Biochemist: The target is a carboxymuconolactone decarboxylase family protein from Devosiaceae: MTQRMQNPAFAIANVGPALISLGQALGAARTGNIQPKLVLLTHVRTSQLNGCSYCVSFHSREARKAGETEDRLYAVAAFRHSSLFSPAEKVALELTEAVTVVGSGEMVSDALWAEAGRYFTQEELAALLLEIATTNLWNRLNAATRQQFHLKAAAAAA

The starting design is a 71-residue minibinder: KTRREPEDELQDFFEEHYSVLVNPTPKPSKAELREMIKDQEDLANEPNITPANKQLLEFMVKLLKEKLAAQ

Predicted structure:
Amino acid sequence: MTQRMQNPAFAIANVGPALISLGQALGAARTGNIQPKLVLLTHVRTSQLNGCSYCVSFHSREARKAGETEDRLYAVAAFRHSSLFSPAEKVALELTEAVTVVGSGEMVSDALWAEAGRYFTQEELAALLLEIATTNLWNRLNAATRQQFHLKAAAAAA
Amino acid sequence: KTRREPEDELQDFFEEHYSVLVNPTPKPSKAELREMIKDQEDLANEPNITPANKQLLEFMVKLLKEKLAAQ
């Protein structure tokens, strides 16, 4: 499958740099209960929901580098009934689905919002929602233009 | 293996370097940072590079050099 064009984020002056700067600010906010492992897990789930093959490959590899296990990555799409995820992780994944899969109703229910407040402060929720929203931005750009994930030649030869 | 266009290489470099610049993965060594910087500078000097791609690469190189200097 041939990509449609270069990633639009790279095609316009100043846009790529601005997106990197935003990413750096969000990365710095990964503190408290918004730990890198949780954020990377939500990136994988967001990417699955958006059908971005590039993003799933990329974020799964980043999660593994940060210590995520294969078993949790295999199960994340079915997280609700899995014993492999904590209650806080399940809430973060429910927020991921709510913010990513746009329907006809209100994006985040009062019940989900109240549940999220049991595990995350308002600052932590801001960080989490921004991480989900920015991953959606990257997912949709990559998927819309058919970006292809390529293994490095040395890795492919193994 | 088929030769790739600069835009395709930029996507791969962006992915790898975005992770270094943004994600809390283990910090690369000085040698790894120098290699990343050289690879991006080489790509930025490719004859078919667009001005926007060159700007992005130069921005990423600047940030990597700051990380190298901070080590």
């Amino acid at each position: 499958m041939t990509q449609r064009m270069q990633n639009p984020a790279f095609a316009i002056a100043n846009v790529g740099p601005a997106l990197i700067s935003l990413g750096q600010a969000l990365g710095a906010a990964r503190t408290g209960n918004i730990q890198p492992k949780l954020v990377l897990l939500t990136h994988v789930r967001t990417s699955q929901l958006n059908g971005c093959s590039y993003c799933v490959s990329f974020h799964s590899r980043e999660a593994r580098k940060a210590g995520e296990t294969e078993d949790r990555l295999y199960a994340v799409a079915a997280f609700r009934h899995s014993s492999l995820f904590s209650p806080a992780e399940k809430v973060a994944l429910e927020l991921t689905e709510a913010v990513t899969v746009v329907g006809s109703g209100e994006m985040v229910s009062d019940a989900l919002w109240a549940e999220a407040g049991r595990y995350f402060t308002q600052e932590e929720l801001a960080a989490l929602l921004l991480e989900i929203a920015t991953t959606n931005l990257w997912n949709r750009l990559n998927a819309a233009t058919r970006q292809q994930f390529h293994l490095k030649a040395a890795a492919a030869a193994a | 293996k088929t030769r790739r266009e600069p835009e395709d290489e930029l996507q791969d470099f962006f992915e790898e370097h975005y992770s270094v610049l943004v994600n809390p993965t283990p910090k690369p060594s000085k040698a790894e940072l120098r290699e990343m910087i050289k690879d991006q500078e080489d790509l930025a000097n490719e004859p078919n590079i667009t001005p926007a791609n060159k700007q992005l690469l130069e921005f990423m190189v600047k940030l990597l050099k700051e990380k190298l200097a901070a080590q």

Where do they meet?

Structural biologist: Binder helix 1 lies against target F10, I20, Y54 and W138, while helix 3 follows the target from F10 to I20. All structures and binding effects here are predictions from modelled interfaces, not measurements.

Biochemist: Would F to Y at binder position 14, with N to K at 23, mature affinity?

Structural biologist: No, predicted affinity erodes sharply. F14 in helix 1 nestles among target F10, I20 and W138, and loop residue N23 hydrogen-bonds to target R30. Burying a hydroxyl or bringing lysine near arginine could be costly, but the mutant has no reliable placement to inspect.

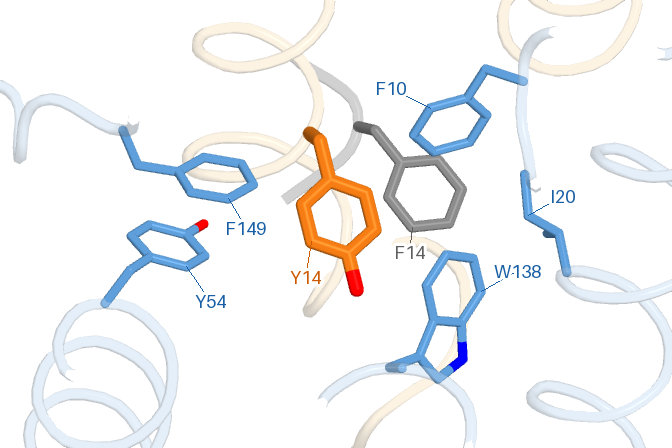
F to Y at 14, old side chain gray and new orange, with target F10, I20 and W138 in blue. Only one of the repeated predictions is pictured each time, with dashes for its possible hydrogen bonds; the text follows the consensus of the predictions, so the two can differ.

Biochemist: Is R to K at 4, with L to I at 10, an improvement over the parent?

Structural biologist: No, it's predicted to be on par. In helix 1, isoleucine keeps leucine's hydrophobic contact with target F10. Lysine gives up arginine's contact with target H150 and only grazes K152.

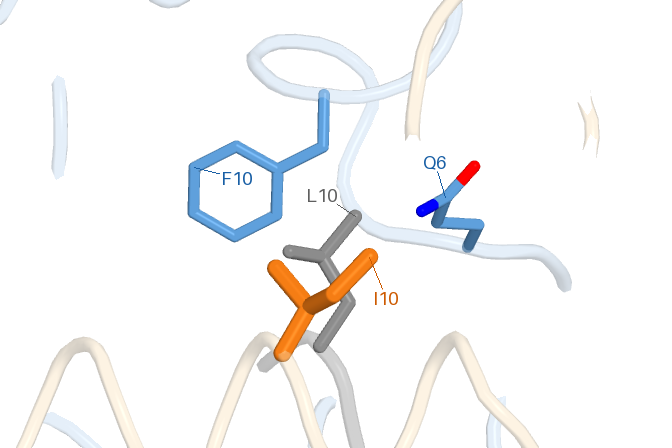
L to I at 10, with target Q6 and F10.

Biochemist: Does N to Q at 53, with F to H at 59, retain, exceed or fall short of the parent's binding?

Structural biologist: It retains it in the model. In helix 3, the longer amide still hydrogen-bonds to target Q6. Histidine keeps phenylalanine's contact with target P17 but loses I20.

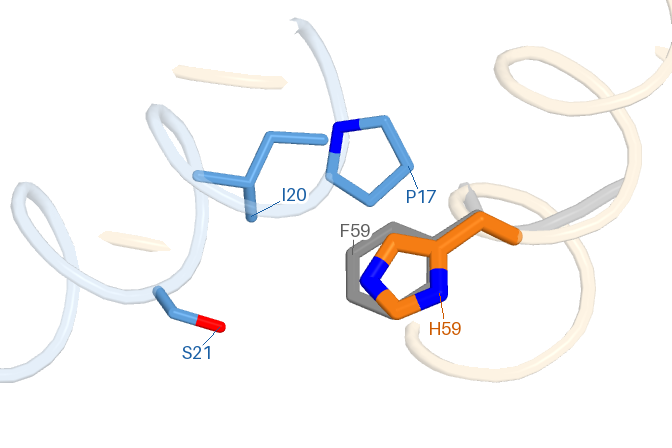
F to H at 59, with target P17 and I20.

Biochemist: Does E to M at 16, with F to W at 59, make it bind better?

Structural biologist: No, it's predicted to bind worse. Position 16 in helix 1 trades a salt bridge with target K152 for contact with A157. Tryptophan touches target P17 but not I20. Histidine loses I20 too, so bulk may be the trouble, though neither substitution is isolated.

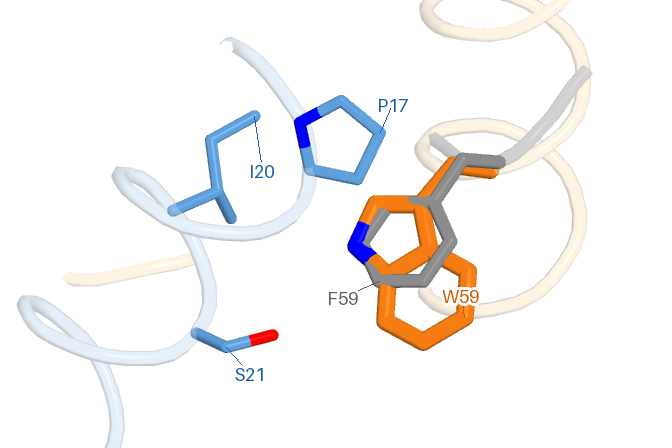
F to W at 59, with target P17 and I20.

Biochemist: Should I expect a boost from E to P at 7 with E to H at 16?

Structural biologist: No, expect essentially no change. Proline in helix 1 leaves target Q6 and brushes Q3. Histidine drops the salt bridge and skims target F58 and K65. New contacts from binder D8 and D12 to target H150 may compensate.

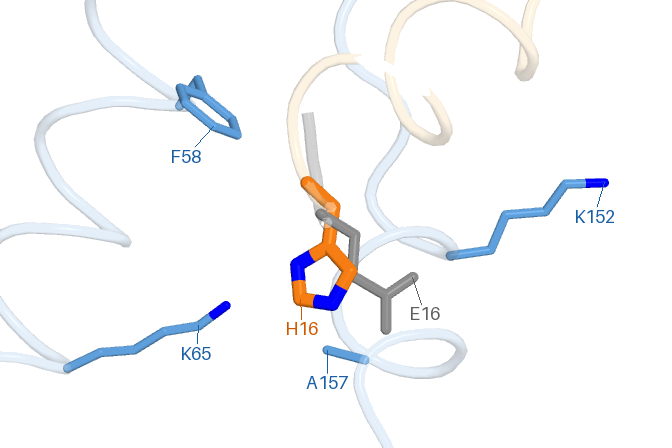
E to H at 16, with target F58, K65 and K152.

Biochemist: Is E to A at 16, with L to N at 63, a gain-of-binding mutant?

Structural biologist: No, predicted binding is neutral. Alanine has no lasting target contact, again suggesting the salt bridge is dispensable. In helix 3, L63 only grazes target I20 and Q24, whereas asparagine hydrogen-bonds to Q24. Binder N23 loses its bond to R30.

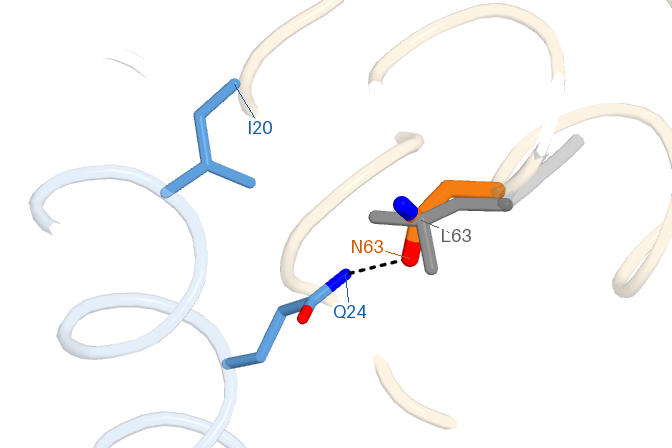
L to N at 63, with target I20 and Q24.

Biochemist: Would F to W at 14, with T to S at 25, mature affinity?

Structural biologist: No, computed affinity stays flat. Tryptophan keeps the contacts with target F10, I20 and W138, so this hydrophobic patch seems to accept a larger ring. Loop position 25 stays clear of the target either way.

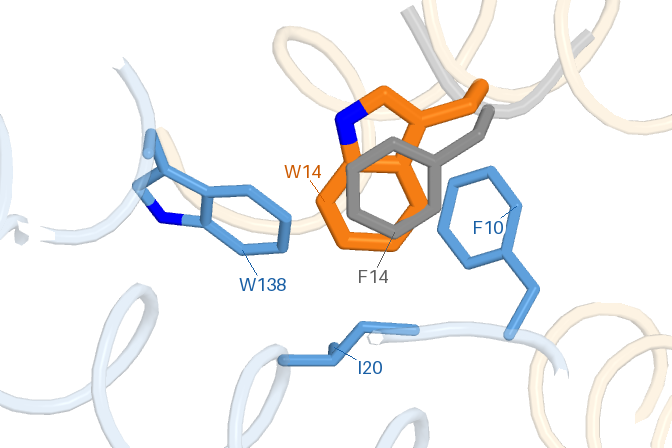
F to W at 14, with target F10, I20 and W138.

Biochemist: Does Q to L at 11, with L to I at 56, improve on the parent?

Structural biologist: No, it's a predicted step backward. Q11 in helix 1 touches target F10 and Y54, with a backbone hydrogen bond to Y54; leucine exchanges these for F149. In helix 3, isoleucine keeps target F10 and G16 but loses P17. Lost polar bonding or awkward branching near the backbone could be responsible.

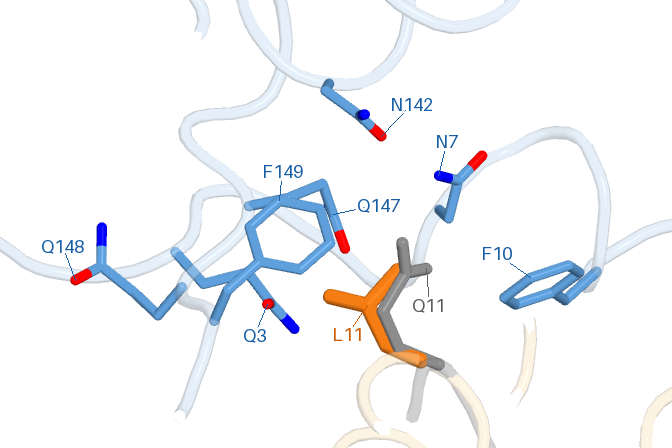
Q to L at 11, with target N7, F10 and F149.

Biochemist: How does R to Q at 4, with M to L at 60, compare with the parent?

Structural biologist: It retains the predicted binding. Glutamine lets go of target H150, while binder E15 gains a hydrogen bond to that residue's backbone. In helix 3, the shorter leucine only brushes target I20, which methionine rests against.

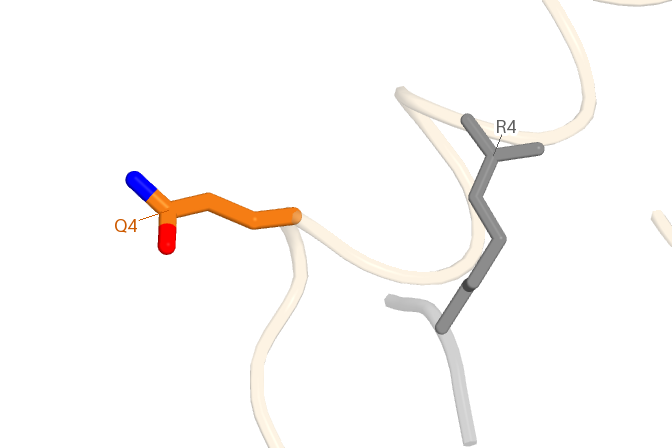
R to Q at 4, with the old binder laid onto the new pose and no target residue close enough to draw.

Biochemist: Does E to N at 15, with A to L at 52, strengthen binding?

Structural biologist: No, the model has it binding worse. In helix 1, asparagine keeps target Y54 and F58 and adds a hydrogen bond to Y54. In helix 3, leucine extends alanine's contact with target A11 and I12 to A13. However, binder Q55 loses its hydrogen bonds to target N14, which may outweigh those gains.

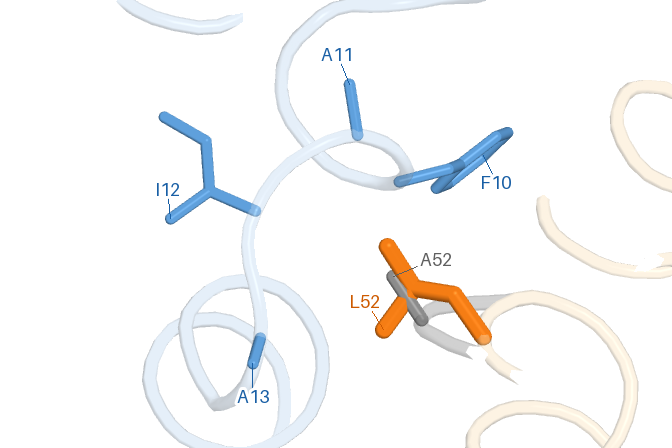
A to L at 52, with target A11, I12 and A13.

Biochemist: Should R to A at 4, with A to E at 52, boost binding?

Structural biologist: No, expect about the same. Alanine loses target H150. Glutamate reaches target A13 as leucine does, but Q55 keeps its bonds, so size alone at 52 seems not to be the problem.

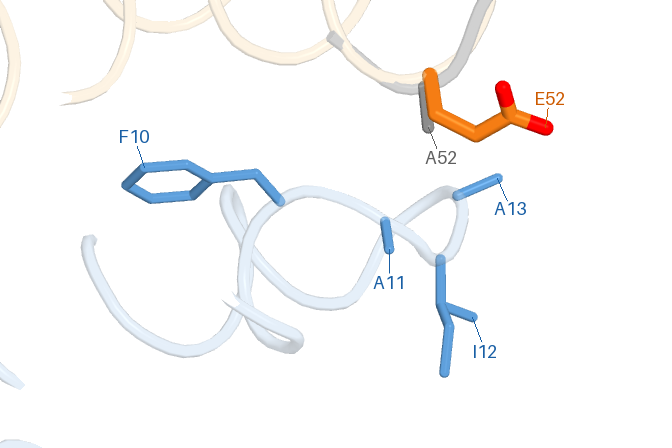
A to E at 52, with target A11, I12 and A13.

Biochemist: Is L to N at 21, with F to L at 59, a gain-of-binding mutant?

Structural biologist: No, it suffers a large predicted loss. L21 in helix 1 only skims target I20 and Q24, while F59 covers P17 and I20. Losing that ring, or a leucine that may support the binder's fold, could matter, but no dependable complex emerges to settle it.

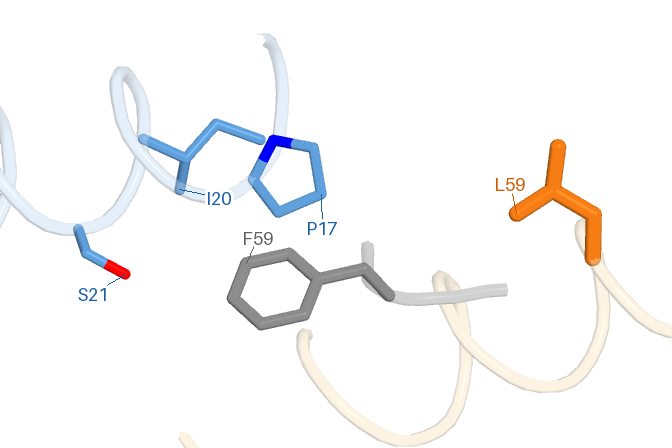
F to L at 59, with the mutant laid onto the earlier design's pose beside target P17 and I20.

Biochemist: Would E to Q at 7, with L to A at 56, mature affinity?

Structural biologist: Yes, predicted affinity matures, and this becomes the parent. Q7 still touches target Q6. A56 keeps target F10 but releases G16 and P17, while binder Q55 gains P17, L63 settles against Q24, and Q11 moves from F10 to N7. The K152 salt bridge goes. A smaller residue may let helix 3 seat better, though removing the charge at 7 could also contribute.

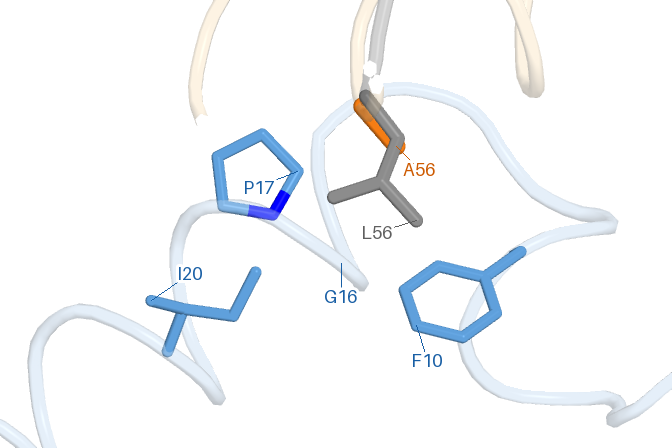
L to A at 56, with target F10, G16 and P17.

Biochemist: Is P to I at 6, with E to V at 15, an improvement over that parent?

Structural biologist: Yes, a predicted improvement, and both carry forward. Valine keeps target Y54 and adds F149, plausibly suiting those aromatic rings better than a carboxylate does. Binder D8 takes over from R4 at target H150. Position 6 has no stable target contact before or after, but replacing proline might steady helix 1.

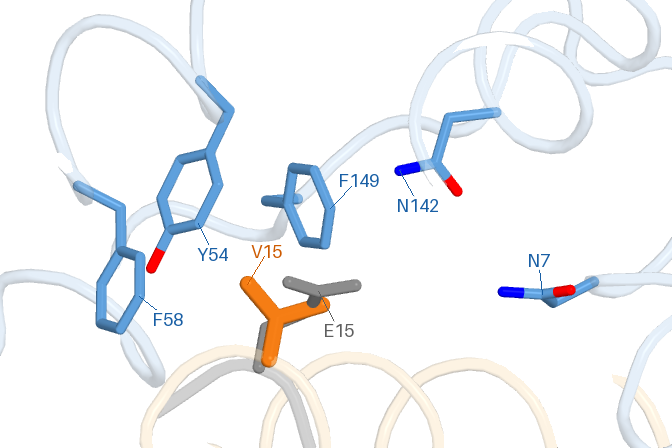
E to V at 15, with target Y54 and F149.

Biochemist: Does L to S at 21, with A to L at 56, exceed the new parent's binding?

Structural biologist: No, it falls short in the prediction. Serine loses a faint contact with target Q24. Leucine regains target G16 and P17, but the binder shifts, and the hydrogen bonds from Q11 to target N7 and D12 to H150 disappear. That fits a preference for alanine at 56, although serine may share the blame.

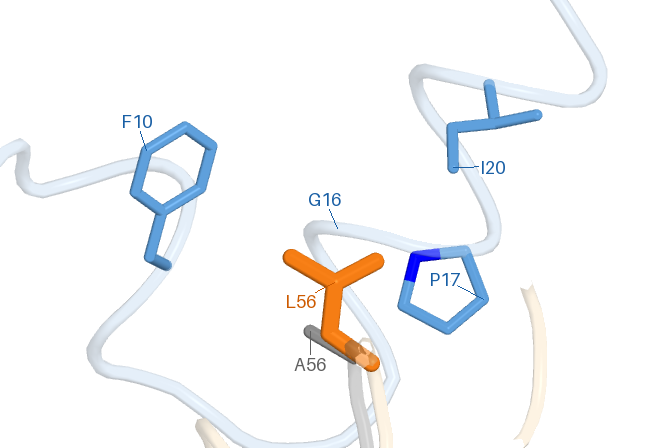
A to L at 56, with target F10, G16 and P17.

Biochemist: Does A to Y at 52, with Q to T at 55, make it bind better?

Structural biologist: No, predicted binding is far worse. Tyrosine adds target A13 to A11 and I12. The shorter threonine loses glutamine's contact with target P17 and its hydrogen bonds to N14's side chain and backbone. Those bonds also vanish in the weaker mutant with leucine at 52, which suggests they matter.

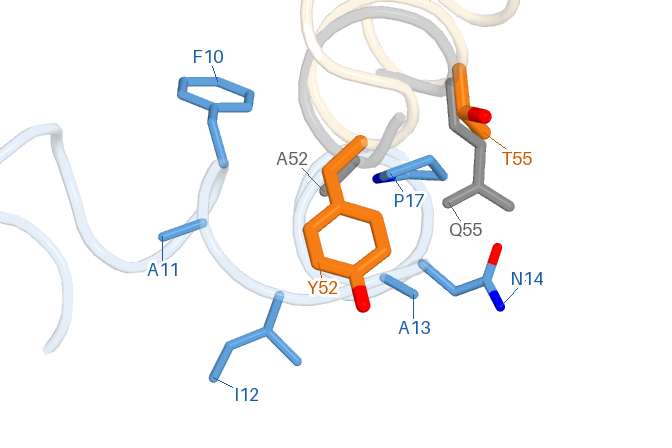
A to Y at 52 and Q to T at 55, with target A11, I12, A13, N14 and P17.

Biochemist: Which design comes out best overall?

Structural biologist: The one with P to I at 6, E to Q at 7, E to V at 15 and L to A at 56. It is predicted to bind far better than the start, with a confidently modelled interface: KTRREIQDELQDFFVEHYSVLVNPTPKPSKAELREMIKDQEDLANEPNITPANKQALEFMVKLLKEKLAAQ

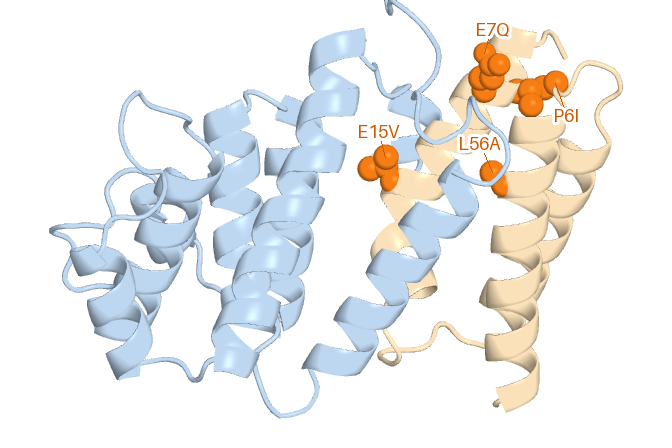
The final complex, target pale blue and binder pale orange, with side chains that differ from the start as orange spheres.

Biochemist: What does this target want from a binder?

Structural biologist: The predictions favor hydrophobic coverage of target F10, P17 and I20: phenylalanine or tryptophan at binder 14, leucine or isoleucine at 10, and phenylalanine at 59, where histidine is tolerated. They favor valine at 15 against target Y54 and F149, alanine at 56, and glutamines at 11 and 55 to hydrogen-bond with target N7 and N14. Positions 4 and 16 look permissive.

Since the substitutions come in pairs, the cautions are tentative: avoid large hydrophobics at 52, polar replacements for L21, leucine or tryptophan at 59, tyrosine at 14 with lysine at 23, and anything that pulls Q55 away from target N14.